Mutations in a nanobody against 50S ribosomal protein L30e

Target, 50S ribosomal protein L30e: MNKMDITKELGRVLSTGKVYMGFKEAMKRDDAKMFIVSNDCPKKKEVMNLAGDKPVFVYSGGSLELGSICKKPFSISVMAIVDEGTSNILNIGK

Starting nanobody, numbered sequentially along the chain: QVQLVESGGGLVQAGGSLRLSCAASGSIDSIEEMGWYRQAPGKQRELVAAISDDGEIDYGDFVKGRFTISRGNAKNTVYLQMNSLSVEDTAVYYCAAYILPGGYIIYRYWGQGTQVTVSS

Predicted starting complex, target first:
């Protein structure tokens, strides 16, 4: 299987899709299709339980690295993908 | 593939006991949480008990000390000891687990369900 470039797909979903960042904002999203958590996310169990049947991708880097690859001036520990736009983000890890 | 297989359901008199078992098999890197949900006809599926990889346990409010979840030695098996059963406990009981099968995505997997019927 080809390895997906998460940095590229994050860029695409941030520009063409709909994404919510931070635990509080992300977990409000009943319309989320997928959640992404940083490897150091302190609330991974809470995300997992609130996500239910929705997939939770565990990014290999920490929250500082996830924020950096999303080109944000802050760390990101939780993201909700509501609309993938033109990206293939929903297929990461497959 | 990941499979969850339940056993131990059946017909029991009110006040009686049952022990449910669930085993996970297949491609598994880690099991983040395993547990039991139930669904009675016309009702939403609800949590009965769950045990996480670090041993933390959650019970549904209706359990009220009557059920006990435990984990087998291999950590891919969970048990639900169900005591003081009443007619209201009649439901299909589903094993569920949050599993990381290939190292990337945690997903919730379900067993086929086992029927528990409590008669008066």

All structures and binding effects described here were computed, and none was measured.

The first variant put isoleucine in place of Tyr104 and lysine in place of Ile106, both in the nanobody's CDR3. Tyr104 lay against target Phe57 and Gly93, Ile106 lay against target Met48 and Val58, and their backbones hydrogen-bonded to target Val58 and Val56, respectively. Computed binding went down sharply from the start, and no reliable pose emerged. Burying a charge against this hydrophobic strand may have been costly, though the mutations were not separated.

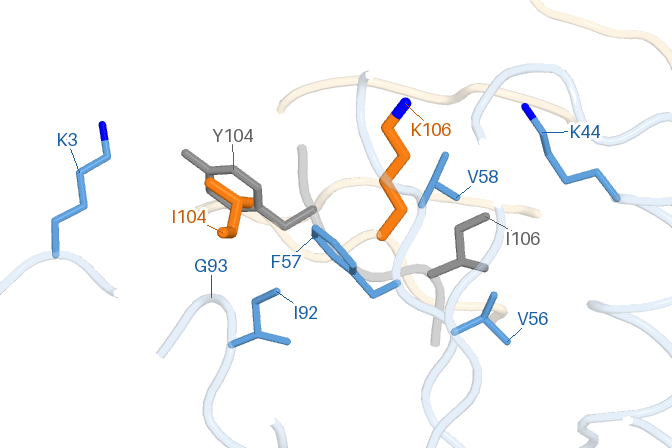
Isoleucine in place of Tyr104 and lysine in place of Ile106 near target Val56, Phe57 and Val58, with old side chains gray, new ones orange and target residues blue. In every panel, a dashed line is a polar contact in that particular model; the description keeps to bonds found in a majority of the models.

The next variant had aspartate in place of Glu33, a CDR1 residue that only grazed target Asn49. It was predicted to be strongly deleterious, leaving the binding geometry uncertain. Aspartate keeps the charge on a shorter side chain, and so faint a contact did not explain the loss.

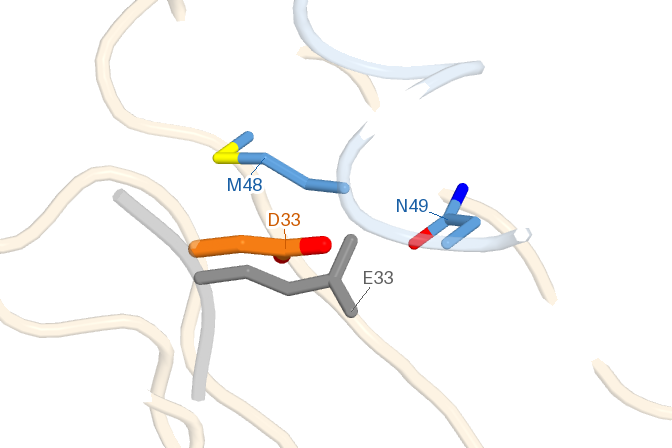
Aspartate in place of Glu33, near target Met48 and Asn49.

Arginine was then put in place of both Tyr98 and Tyr107 in CDR3. Tyr98 rested on target Met48 and hydrogen-bonded to its backbone, while Tyr107 rested on target Pro55. Computed binding went far down, and the complex could not be modelled with confidence. Losing either aromatic ring could have contributed.

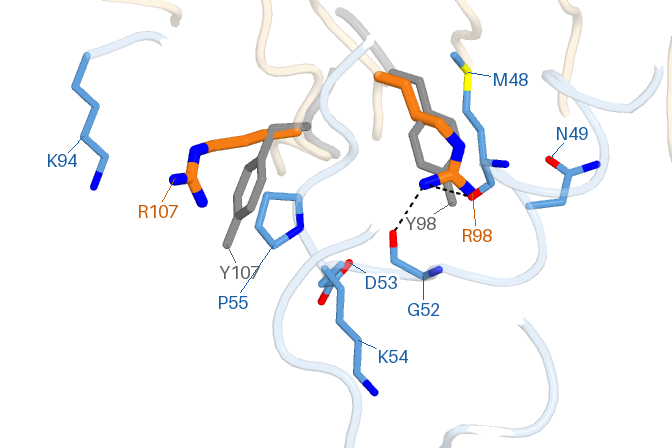
Arginine in place of Tyr98 and Tyr107, near target Met48 and Pro55.

Leucine in place of Ile106 changed the side chain lying against target Met48 and Val58. This mutation was predicted to be highly deleterious and gave no dependable pose. The two residues match in size, so the site probably depended on shape, or on the preference of beta-branched isoleucine for a strand conformation.

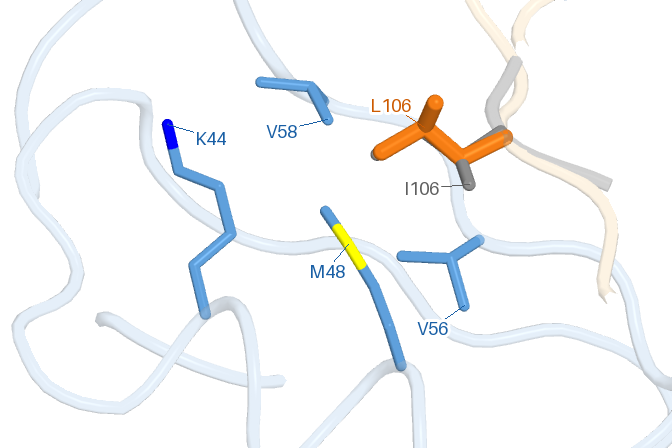
Leucine in place of Ile106, near target Met48, Val56 and Val58.

Arginine in place of Tyr98 was next tried alone, removing the ring beside target Met48. Computed binding went down steeply, with no trustworthy pose. This mutation was thus enough for a large loss without any change at 107, perhaps because a flexible, charged chain could not reproduce tyrosine's combined packing and hydrogen bond.

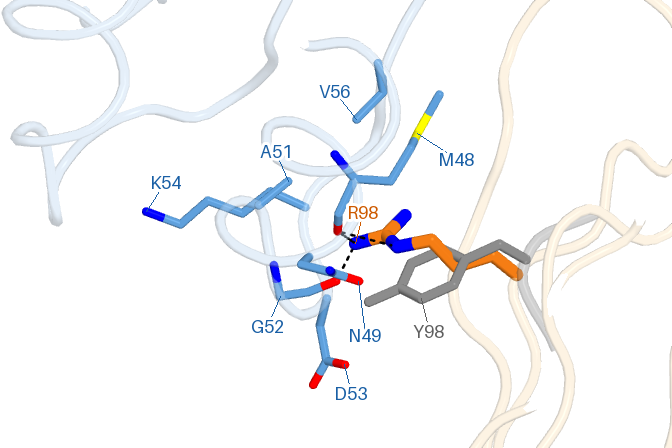
Arginine in place of Tyr98, near target Met48 and Asn49.

Another variant combined arginine in place of Tyr98, the neighbor of target Met48, with leucine in place of Ile105, a CDR3 residue touching target Pro55, Phe57 and Gly93. The pair was predicted to be strongly deleterious, and its contacts could not be assigned. Leucine did not rescue the arginine mutation, but its own effect remained unknown.

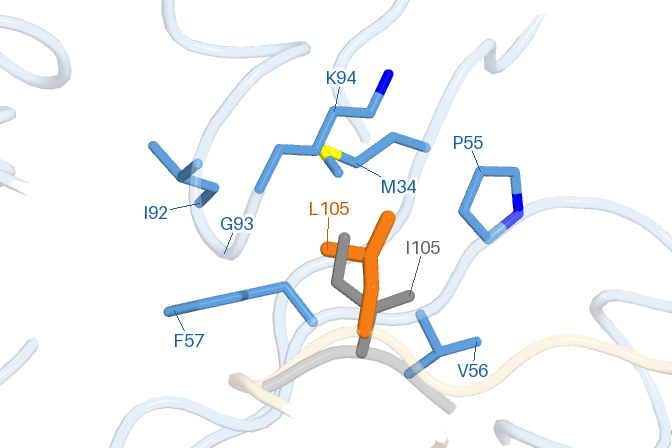
Leucine in place of Ile105, near target Pro55, Phe57 and Gly93.

Isoleucine was tried in place of Arg108, a CDR3 residue that lay along target Gly52 and Asp53 and formed a salt bridge with the latter. Computed binding went down a long way, and the nanobody had no clear placement. A short hydrophobic side chain probably suited this acidic loop poorly.

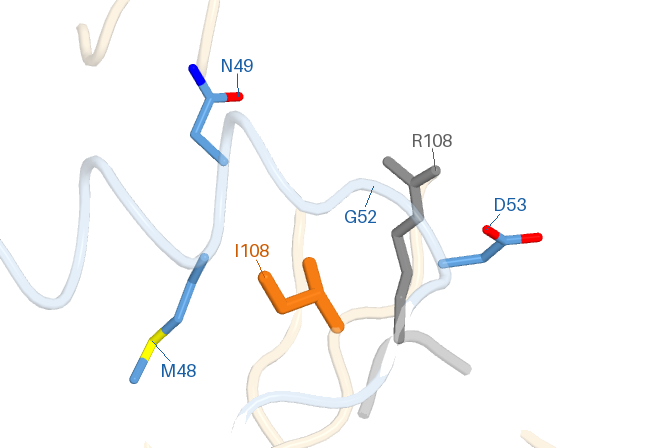
Isoleucine in place of Arg108, near target Gly52 and Asp53.

Glycine in place of Ile105 removed the side chain that met target Pro55, Phe57 and Gly93. The predicted effect was severely deleterious, with no reliable pose. Glycine likely gave up hydrophobic contact and loosened the backbone between the two residues hydrogen-bonded to the target strand.

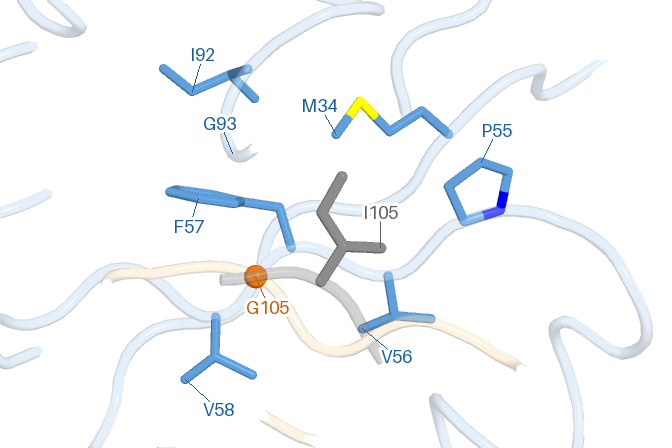
Glycine in place of Ile105, near target Pro55, Phe57 and Ile92.

Proline in place of Ser52 in CDR2 came with valine in place of Tyr104. Ser52 brushed target Lys45, and Tyr104 contacted target Phe57, Gly93 and the Val58 backbone. Computed binding went down, though less than in the preceding variants, and the starting design remained the running best. The pose was uncertain. Valine may have covered target Phe57 less well, or proline may have strained CDR2.

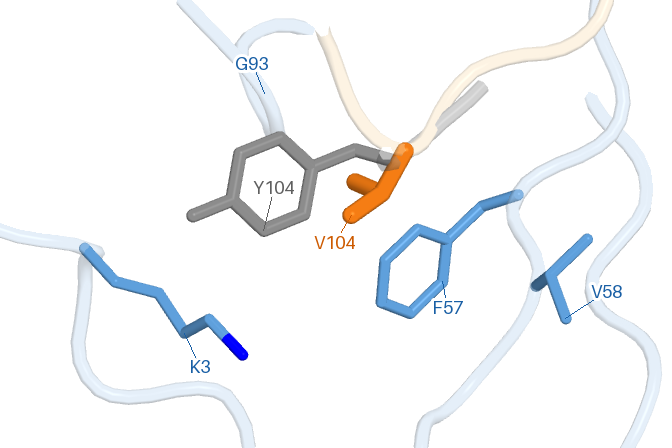
Valine in place of Tyr104, near target Phe57, Val58 and Gly93.

The next variant carried glutamine in place of Glu56 in CDR2 and arginine in place of Tyr107. Glu56 had formed a salt bridge with target Lys45, and Tyr107 had touched target Pro55. The pair was predicted to be beneficial and became the running best. Gln56 made no lasting contact, but binder Ser52 gained a hydrogen bond to target Lys45. Arg107 stayed on target Pro55, close to the like charge of target Lys94, and binder Ile105 shifted from target Gly93 to Ile92. These neighboring gains may have outweighed the less favorable charges, though neither mutation could be credited alone.

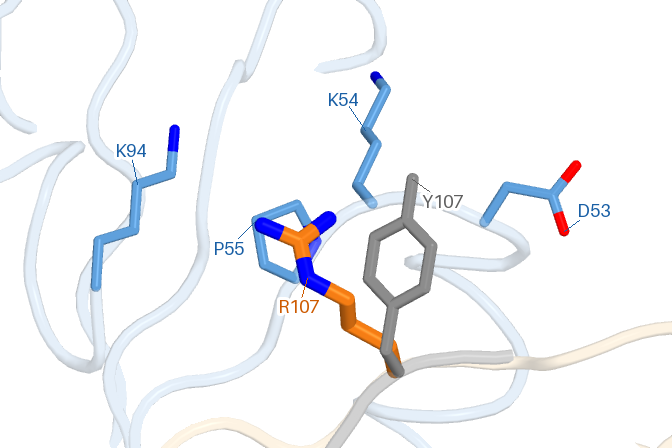
Arginine in place of Tyr107, near target Pro55 and Lys94.

On that background, valine went in place of Ile105, which now touched target Pro55, Phe57 and Ile92. Computed binding went up, and the mutation joined the running best. Valine kept the same partners, so the contacts did not explain the gain. Possibly a smaller, still beta-branched side chain fitted more easily.

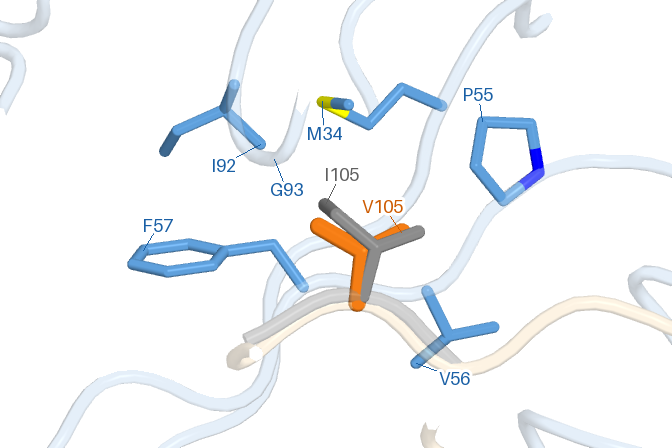
Valine in place of Ile105, near target Pro55, Phe57 and Ile92.

Lysine in place of Glu33 was paired with glutamate in place of Tyr104. Glu33 lightly touched target Met48 and Asn49, while Tyr104 sat on target Phe57 and bonded to the Val58 backbone. Relative to the running best, the variant was predicted to be strongly deleterious, and no credible pose formed. The charge reversal or the new acid beside a phenyl ring could have been responsible.

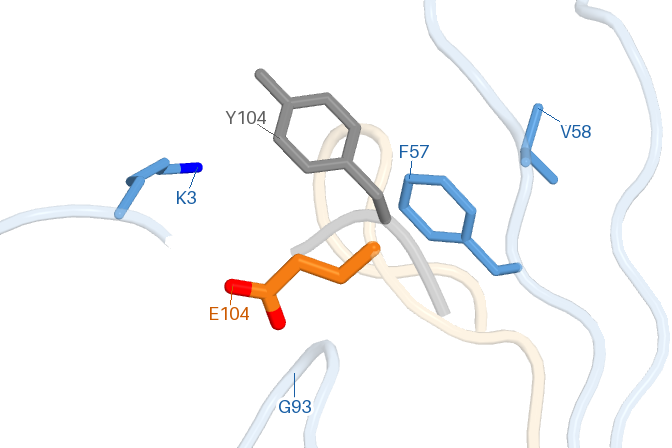
Glutamate in place of Tyr104, near target Phe57 and Val58.

Glycine in place of Tyr104 and glutamine in place of Arg107 altered the residues lying on target Phe57 and Pro55, respectively. Computed binding went down heavily, leaving the new contacts undetermined. Any relief of repulsion from target Lys94 was perhaps outweighed by lost packing and a more flexible CDR3.

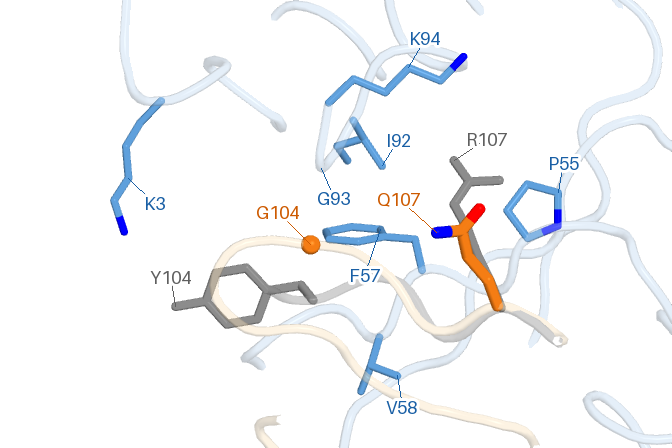
Glycine in place of Tyr104 and glutamine in place of Arg107, laid onto the earlier design's pose near target Pro55, Phe57 and Lys94.

Tyrosine was then put in place of Val105, which sat among target Pro55, Phe57 and Ile92. This was predicted to be highly deleterious, with no convincing pose. The ring was probably too bulky. Together with the glycine and valine results, this suggested a site needing a modest hydrophobic side chain.

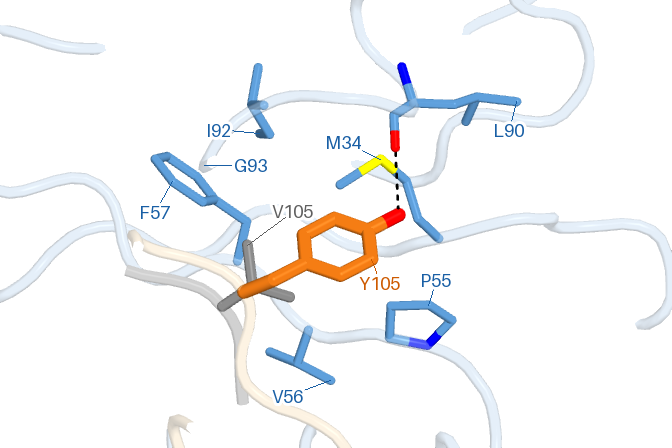
Tyrosine in place of Val105, near target Pro55, Phe57 and Ile92.

Histidine in place of Glu33, at the edge of target Met48 and Asn49, accompanied tryptophan in place of Tyr104, on target Phe57. Computed binding went far down, and the model gave no secure placement. Keeping an aromatic residue at 104 was not sufficient here, whether because the ring was larger or because Glu33 was lost.

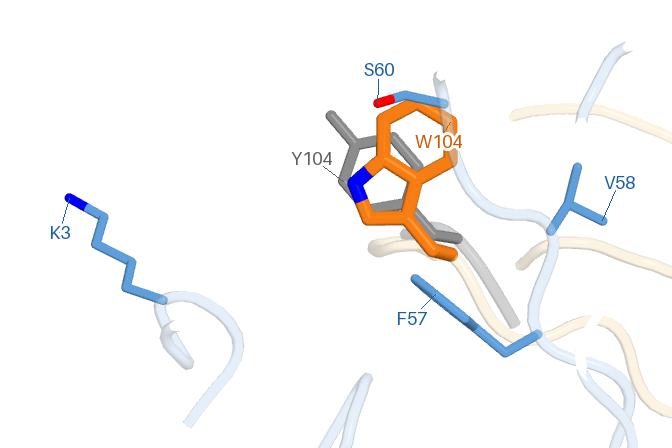
Tryptophan in place of Tyr104, near target Phe57, Val58 and Ser60.

Valine in place of Glu32 in CDR1 was tried with aspartate in place of Ile106. Both old residues touched target Met48, and Ile106 also met target Val58 and the Val56 backbone. The combination was predicted to be severely deleterious, and its pose was unreliable. A carboxylate in this hydrophobic patch was a plausible cause, although valine's share was unknown.

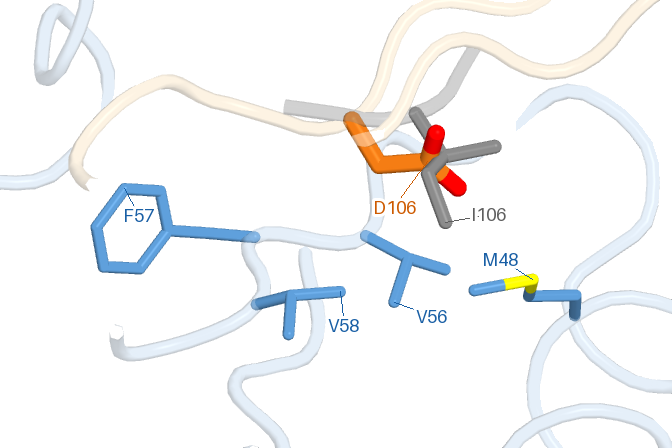
Aspartate in place of Ile106, near target Met48, Val56 and Val58.

Glutamate in place of Gln56, a return to the starting residue, came with isoleucine in place of Pro101 in CDR3. Neither old residue held a consistent target contact. Computed binding went up, making this the running best. Glu56 regained its salt bridge with target Lys45, Ile101 made no stable contact, and binder Val105 lost touch with target Pro55. The salt bridge may have helped, but an earlier variant had improved while losing it, and replacing proline could also have relaxed the loop.

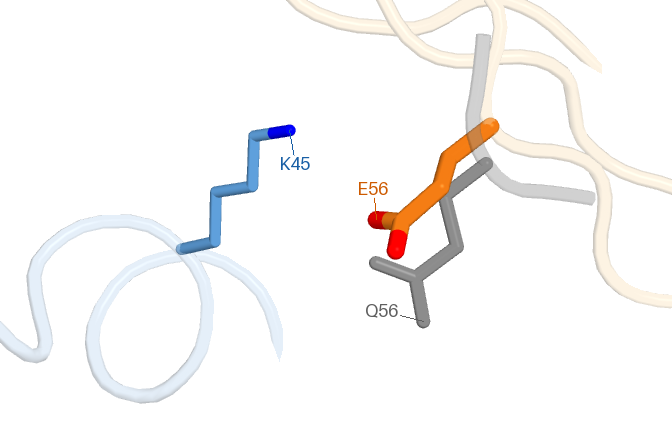
Glutamate in place of Gln56, near target Lys45.

Glutamine in place of Ser52 was combined with leucine in place of Arg108. Ser52 only skimmed target Lys45, whereas Arg108 lay on target Gly52 and paired its charge with target Asp53. The variant was predicted to be strongly deleterious and was not kept. No firm pose was found. As with isoleucine at 108, the missing salt bridge was a likely cause, though glutamine may have contributed.

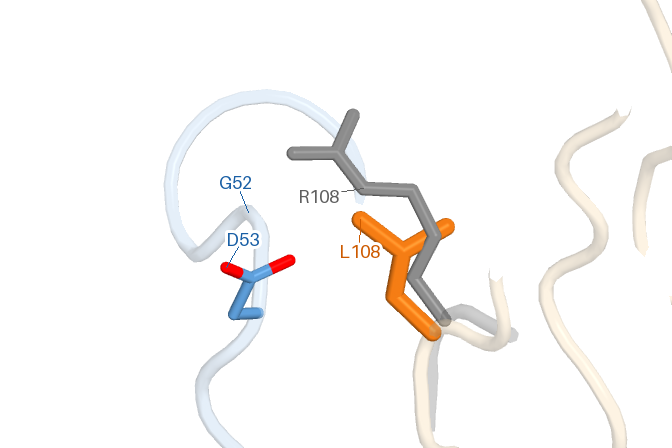
Leucine in place of Arg108, near target Gly52 and Asp53.

The best design overall carried isoleucine in place of Pro101, valine in place of Ile105 and arginine in place of Tyr107. Its computed binding was far above that of the start, and its interface was predicted with moderate confidence.

Final nanobody: QVQLVESGGGLVQAGGSLRLSCAASGSIDSIEEMGWYRQAPGKQRELVAAISDDGEIDYGDFVKGRFTISRGNAKNTVYLQMNSLSVEDTAVYYCAAYILIGGYVIRRYWGQGTQVTVSS

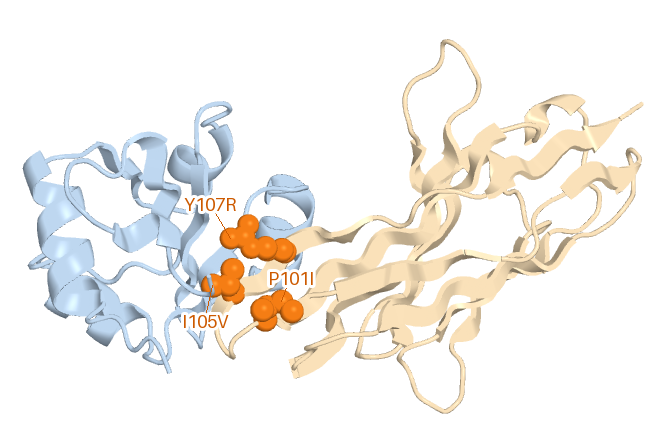
The whole final complex, with the target pale blue, the binder pale orange and side chains that differ from the start as orange spheres.

Against this target, the predictions favored a CDR3 whose backbone at 104 and 106 paired with target Val58 and Val56. They favored isoleucine at 106 against target Met48 and Val58, tyrosine at 98 on target Met48, a compact valine at 105 against target Phe57 and Ile92, and arginine at 108 beside target Asp53, which framework Trp110 also hydrogen-bonded. Glutamate was preferred at 33, for unclear reasons. Tyrosine at 104 on target Phe57, arginine at 107 on target Pro55, glutamate at 56 facing target Lys45 and isoleucine at 101 had support only from paired mutations. The single changes to avoid were glycine or tyrosine at 105, arginine at 98, isoleucine at 108, and even the conservative leucine at 106 or aspartate at 33. Paired mutations also argued against placing a charge at 104 or 106, along the target's hydrophobic strand.